The target was a phage integrase central domain-containing protein from Moraxella caprae.

Target sequence: MDPLENRDAQKQNELIKRANTLNHFIDEWQTIQHAKNLAPDTYRKQNDNTARIRKSLGHLQITDISPATIIEFVNDIQKTRIYKGIEVKGVLKSILQIAVSRRIINHNPASDLTGTYT

Starting minibinder sequence: SREEVIKRQFKYYLDLLKNFDELLEKKKAVEDSGGEGSEEELEDIEENLDDIKSAAQNAYEELQELLAAALA

In silico complex, binder last:
């Protein structure tokens, strides 16, 4: 095994891992939102929603995010703010849809959570 | 089906508006009673009203996107 080829493979693997974190897809989602010329209050709320997602889930590999991961995250928010959890789940679903469209995952893990609001 | 998804999203949107109205009635009842500690309860209610409003706005935008896709 060539040491230079192994070093390049490790470097490539690290780049792929960074590209496949949830933070990467949050960044892509925000870029798409900024192109839409939305009202300032909408951007402020989106920034709060994405900050919550980044803090809890941002460093995870997109493939490690399961429906159970999302339920736990949303339920924690809903302990004090029921409708904020629904709002944040909707944003997270939209972010994960980018990963589906990029073929990184085959199924949106947030799409199976129809009962997370009331 | 696409129609079922749209109907479910529309019902969800209407349910959010109903919950907003119900919470607004609760706010008025708390304001009218005016008991000690009501200021903290009112602040919590206002937070939830804003959250519902934001969720309803998002639900409405998703409904618009679903309808646009269905008509394309």
């Amino acid at each position: 095994m060539d040491p230079l080829e192994n070093r390049d493979a490790q470097k490539q693997n690290e780049l792929i891992k960074r590209a496949n974190t949830l933070n990467h897809f949050i960044d892509e989602w925000q870029t798409i939102q900024h192109a839409k010329n939305l009202a300032p209050d909408t951007y402020r709320k989106q920034n709060d929603n994405t900050a919550r997602i980044r803090k809890s889930l941002g460093h995870l590999q997109i493939t490690d995010i399961s429906p159970a991961t999302i339920i736990e995250f949303v339920n924690d928010i809903q302990k004090t703010r029921i409708y904020k959890g629904i709002e944040v789940k909707g944003v997270l679903k939209s972010i994960l849809q980018i990963a589906v469209s990029r073929r990184i995952i085959n199924h949106n893990p947030a799409s199976d959570l129809t009962g997370t609001y009331t | 089906s696409r129609e079922e998804v749209i109907k479910r999203q529309f019902k969800y949107y209407l349910d959010l508006l109903k919950n907003f109205d119900e919470l607004l009635e609760k706010k008025k009842a708390v304001e009218d009673s005016g008991g000690e500690g009501s200021e903290e309860e009112l602040e919590d209610i206002e937070e939830n009203l804003d959250d519902i409003k934001s969720a309803a706005q998002n639900a409405y935008e998703e409904l618009q996107e679903l309808l646009a896709a269905a008509l394309a």

All structures, and all gains, losses and ties in binding, were computed estimates rather than measurements.

## Asp51Glu

Our model estimated that Asp51Glu, in the binder's second helix, left binding about unchanged. Aspartate formed a salt bridge with the target's Arg81 and rested against its Tyr83 and Lys84, close to the like-charged Glu87. The longer glutamate kept this arrangement, although the binder shifted. The starting sequence remained the best design so far.

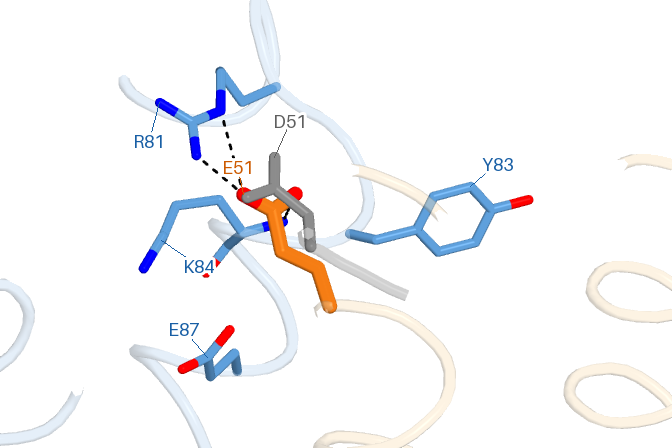
Asp51Glu near Arg81, Tyr83, Lys84 and Glu87, with the old side chain gray, the new one orange and target residues blue. Only one of the repeated predictions is pictured each time, with dashes for its possible hydrogen bonds; the text counts only contacts that most of the models share.

## Leu16Tyr

The Leu16Tyr variant was predicted to keep roughly the starting affinity. In the binder's first helix, leucine lay against target Tyr83. Tyrosine instead met target Ile86 and Thr118 as the binder moved, and binder Tyr12 also reached Thr118. The new contacts may simply have offset the lost one, and leucine stayed.

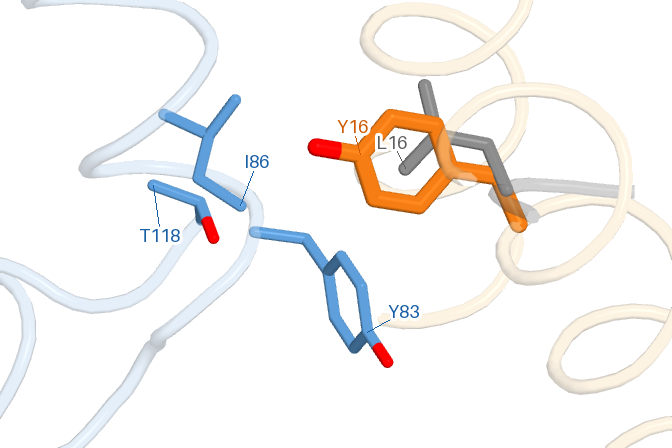
Leu16Tyr with target Tyr83, Ile86 and Thr118.

## Ile52Phe

With Ile52Phe, predicted binding was poorer. Isoleucine, in the binder's second helix, sat against target Tyr83. The variant could not be placed reliably, so crowding by the larger ring was only a possible explanation. Isoleucine was retained.

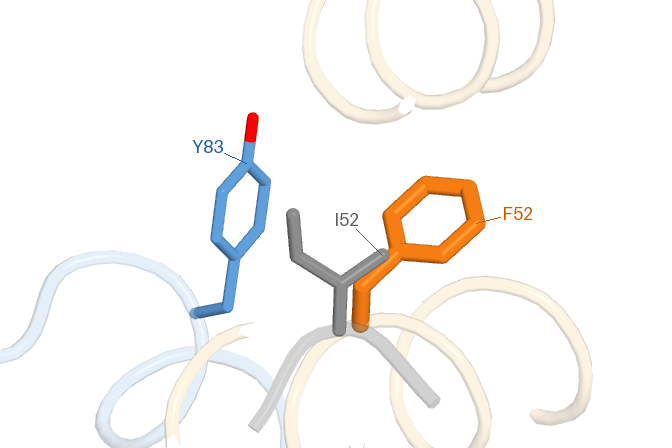
Ile52Phe beside target Tyr83.

## Asp51Asn

One would have expected the Asp51Asn variant to bind more weakly than the best design so far. Asparagine resembles aspartate in size but lacks the charge needed for a salt bridge with target Arg81. Its placement was uncertain, but the contrast with glutamate suggested that charge mattered more than length. Aspartate stayed.

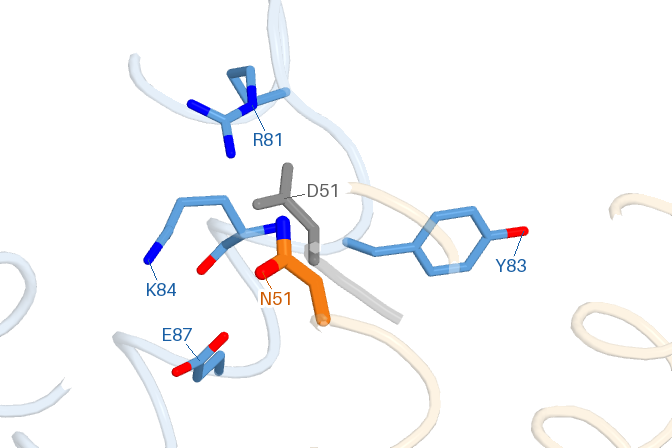
Asp51Asn with target Arg81, Tyr83, Lys84 and Glu87.

## Asp50Asn

Our model estimated that Asp50Asn diminished binding, and it was not kept. This neighboring aspartate on the binder paired with target Lys45. No dependable binding geometry emerged for the variant, but a neutral amide would plausibly have attracted the lysine less.

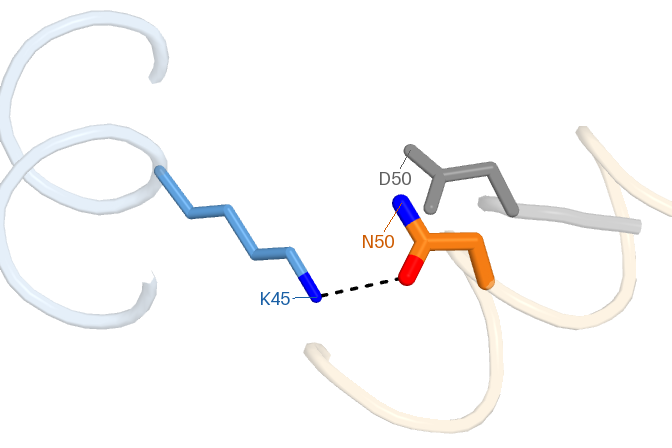
Asp50Asn near target Lys45.

## Glu62Met

The Glu62Met variant was predicted to lose affinity and was dropped. Farther along the binder's second helix, glutamate only grazed target Lys93, and the methionine variant had no reliable placement. So slight a contact explained little, though a longer-range attraction between opposite charges may have been lost.

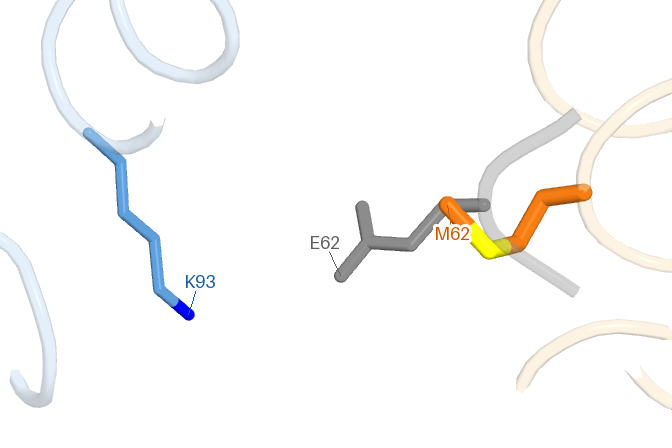
Glu62Met near target Lys93.

## Asp50Trp

With Asp50Trp, binding was likely to be poorer. A bulky, neutral ring replaced the binder's salt-bridge partner for target Lys45, and the complex could not be modelled with confidence. Since the much smaller asparagine also fared worse, lost charge was the simplest shared explanation. Aspartate remained.

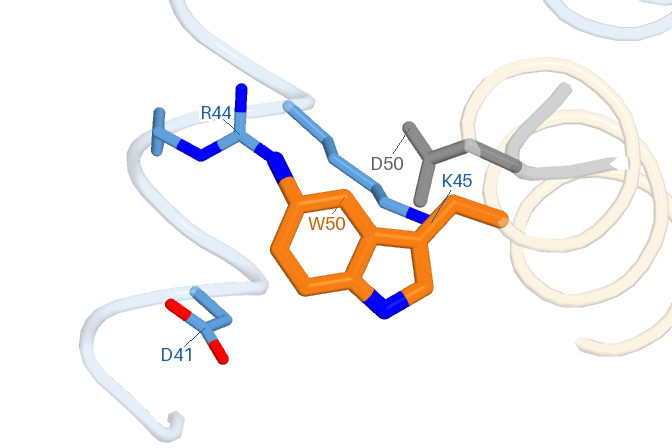
Asp50Trp with target Asp41, Arg44 and Lys45.

## Asp51Val

Weaker binding was expected of the Asp51Val variant, which was set aside. Valine offered a nonpolar surface where aspartate had met target Tyr83 and Lys84, but no charge for Arg81. Although its position was unresolved, the result again suggested that binder residue 51 needed an acid.

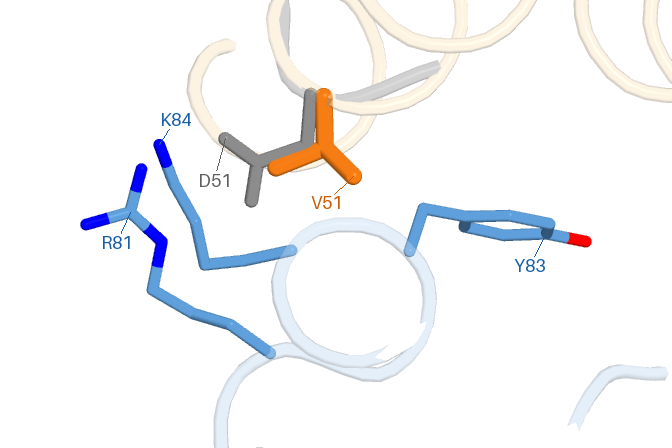
Asp51Val laid onto the earlier design's pose, with target Arg81, Tyr83 and Lys84.

## Asn58Arg

Our model estimated that Asn58Arg made little difference to binding. Asparagine, in the binder's second helix, just brushed target Glu87. Arginine could in principle pair with that acid, but the variant's placement was too doubtful to show it. The starting sequence was still the best design so far.

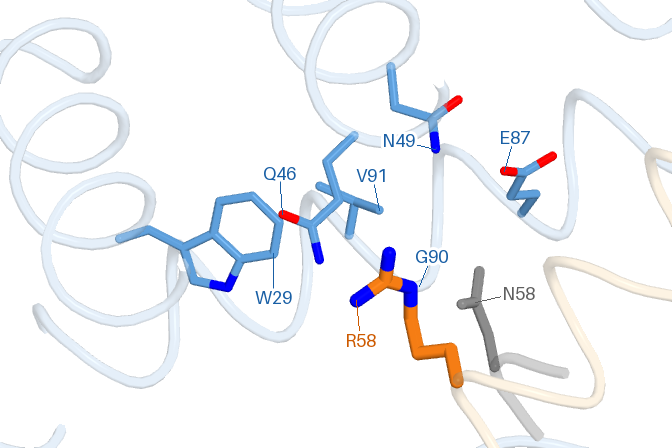
Asn58Arg with target Trp29, Gln46, Asn49, Glu87, Gly90 and Val91.

## Asn19Asp

The Asn19Asp variant was predicted to gain affinity and became the best design so far. In the binder's first helix, asparagine touched and hydrogen-bonded to target Tyr83. Aspartate did the same and also bonded to target Tyr117, which now met binder Leu16. A carboxylate is a strong acceptor for tyrosine hydroxyls, which probably helped it recruit this loop residue.

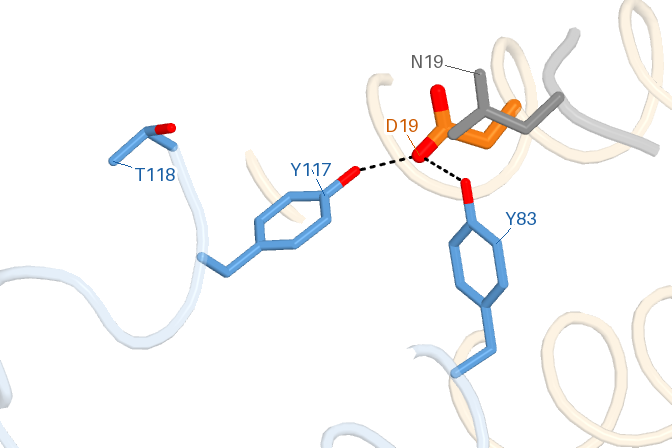
Asn19Asp with target Tyr83, Tyr117 and Thr118.

## Tyr12Phe

With Tyr12Phe added, predicted binding was far better, and the replacement was carried forward. This first-helix tyrosine had touched target Ile86 at the start, but by now lay against Tyr117. Phenylalanine nestled among target Ile86, Gly115, Thr116 and Tyr117.

Nearby, binder Arg8 contacted target Gly115 and hydrogen-bonded to the Thr114 backbone, while binder Gln9 bonded to the Gly115 backbone. Burying a hydroxyl without a partner is costly, so removing it may have let the ring settle closer to the loop.

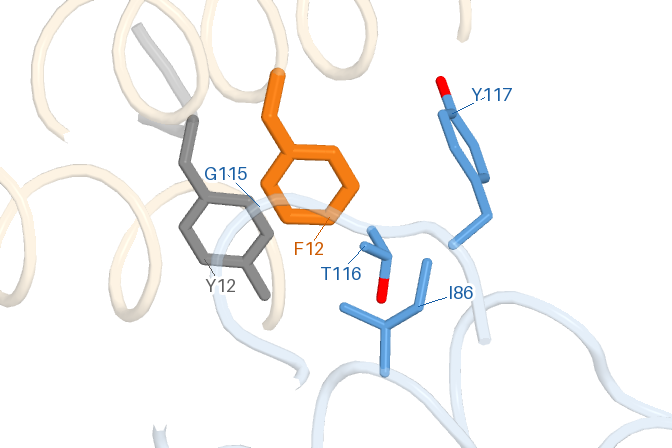
Tyr12Phe with target Ile86, Gly115, Thr116 and Tyr117.

## Ser54Gly

One would have expected the Ser54Gly variant to bind more tightly than the best design so far, which it replaced. Serine, in the binder's second helix, rested on target Glu87, and its initial hydrogen bond to Lys45 was already gone. Glycine only skimmed both.

Elsewhere, binder Asp15 gained a backbone hydrogen bond with target Tyr117, and binder Asp19 settled against that ring. However, binder Arg8 and Gln9 lost contacts with target Gly115, and binder Asp50 approached the like-charged target Asp41. Removing the side chain perhaps allowed a better overall fit, despite glycine's tendency to destabilize helices.

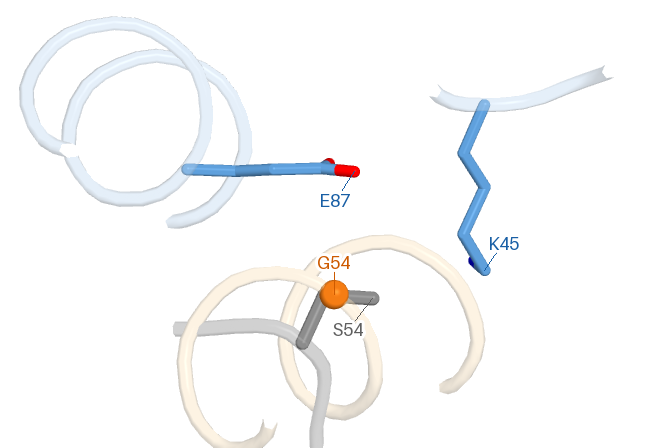
Ser54Gly near target Lys45 and Glu87.

## Glu62Tyr

Our model estimated that Glu62Tyr weakened binding, so glutamate stayed. By this stage, it formed a salt bridge with target Lys93 and a hydrogen bond with Thr114. Tyrosine still touched Lys93 but made neither bond. Binder Phe12 also lost target Gly115 and Thr116, and binder Asp15 its bond to Tyr117, suggesting that the acid helped secure the loop.

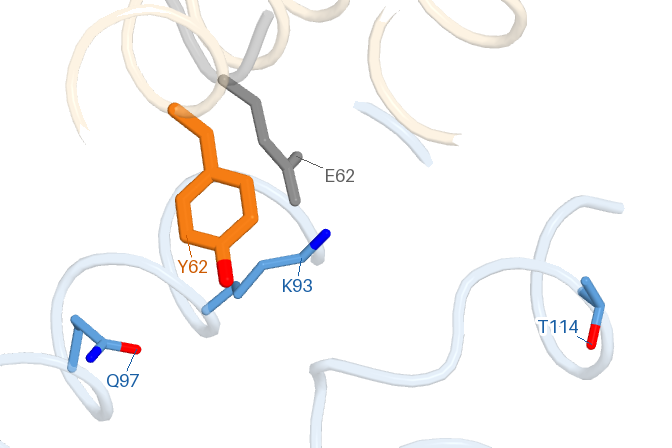
Glu62Tyr with target Lys93, Gln97 and Thr114.

## Glu47Tyr

The Glu47Tyr variant was predicted to have much the same affinity as the best design so far, and was not adopted. Glutamate, in the binder's second helix, formed a salt bridge with target Arg81. Tyrosine kept contact without the bridge. Aromatic rings can interact favorably with arginine, which may have compensated.

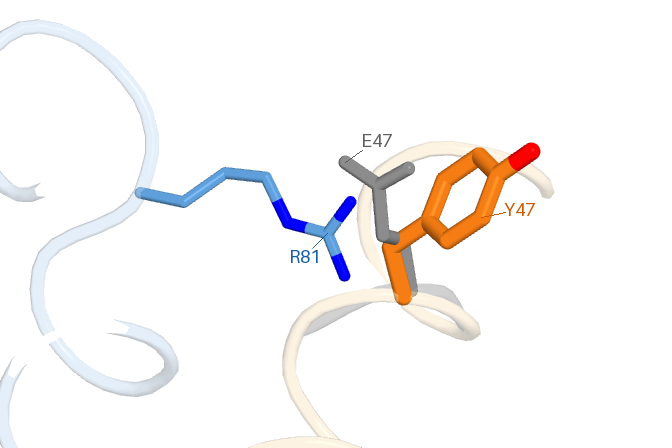
Glu47Tyr beside target Arg81.

## Ala55His

With Ala55His, binding was likely to be far poorer. Alanine's methyl group, on the binder's second helix, fitted against target Ile86 and Glu87. No trustworthy placement was found with histidine, whose ring was probably too large for that space. Alanine was kept.

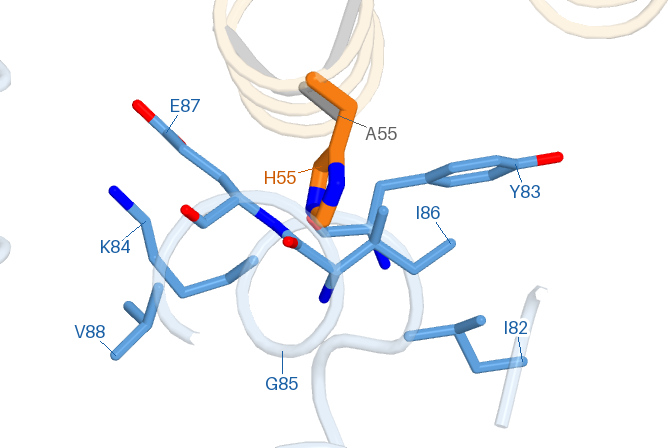
Ala55His laid onto the earlier design's pose, with the target stretch from Ile82 to Val88.

## Phe12Ile

The Phe12Ile variant was expected to bind more weakly, and phenylalanine stayed. Where the ring had spanned target Ile86 and the Gly115 to Tyr117 loop, isoleucine made no lasting contact. Binder Asp15 and Asp19 also lost contacts with Tyr117, although binder Asn48 reached target Tyr83. Hydrophobicity alone seemed insufficient without the ring's reach and flat shape.

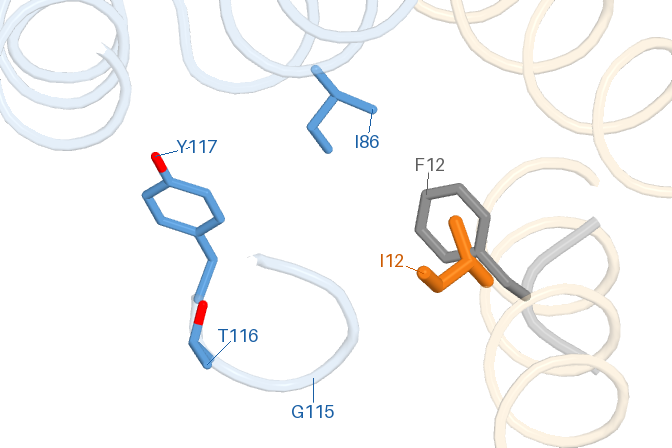
Phe12Ile with target Ile86, Gly115, Thr116 and Tyr117.

## Leu16Tyr revisited

Our model estimated that Leu16Tyr now greatly diminished binding, and leucine was retained. Leucine touched target Tyr83 and Tyr117, whereas tyrosine met Tyr83 and Ile86, and binder Phe12 lost Ile86, Thr116 and Tyr117. The larger residue apparently displaced its neighbor. A replacement tolerated in the starting design had thus become costly in the more developed interface.

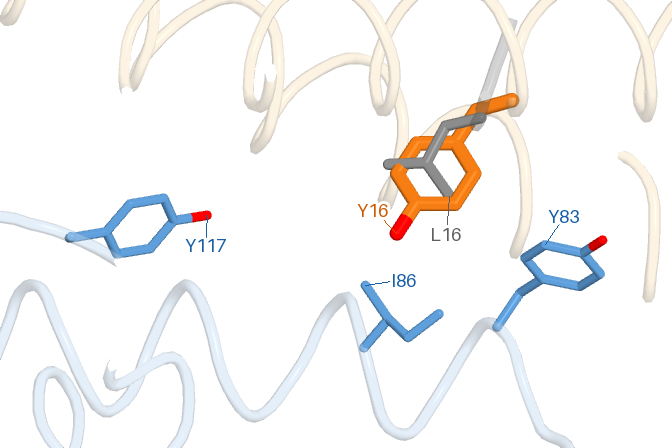
Leu16Tyr with target Tyr83, Ile86 and Tyr117.

## What the predictions favored

The best design overall combined Asn19Asp, Tyr12Phe and Ser54Gly. It was predicted to bind far better than the start, with a confidently modelled interface.

Final sequence: SREEVIKRQFKFYLDLLKDFDELLEKKKAVEDSGGEGSEEELEDIEENLDDIKGAAQNAYEELQELLAAALA

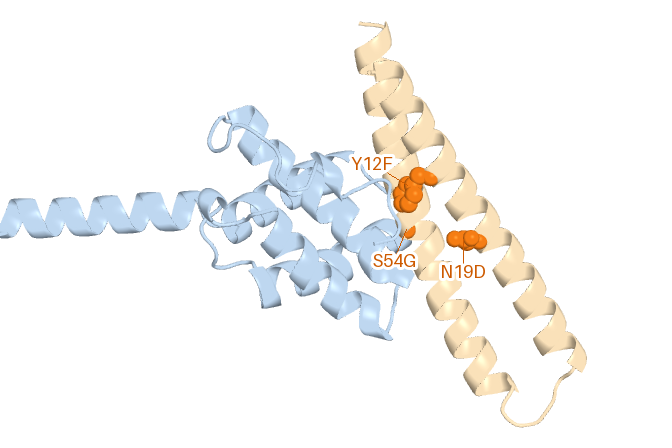
The final complex, with the target pale blue, the binder pale orange and side chains differing from the start as orange spheres.

On the binder's first helix, the predictions favored phenylalanine at 12 against target Ile86 and the Gly115 to Tyr117 loop. They also favored leucine at 16 and aspartate at 19, each engaging target Tyr83 and Tyr117, with binder Asp15 adding further contact to Tyr117.

On the second helix, they favored acids facing the target's positive residues: binder 50 for Arg44 and Lys45, 51 for Arg81 and Lys84, and 62 for Lys93. Position 47 accepted glutamate or tyrosine. Between the acids, isoleucine suited 52, glycine 54 and alanine 55.

The changes to avoid, on these predictions, were removing the charge at binder 50, 51 or 62, putting rings at 52 or 55, using tyrosine or isoleucine at 12, and placing tyrosine at 16 once the neighboring loop contacts had formed.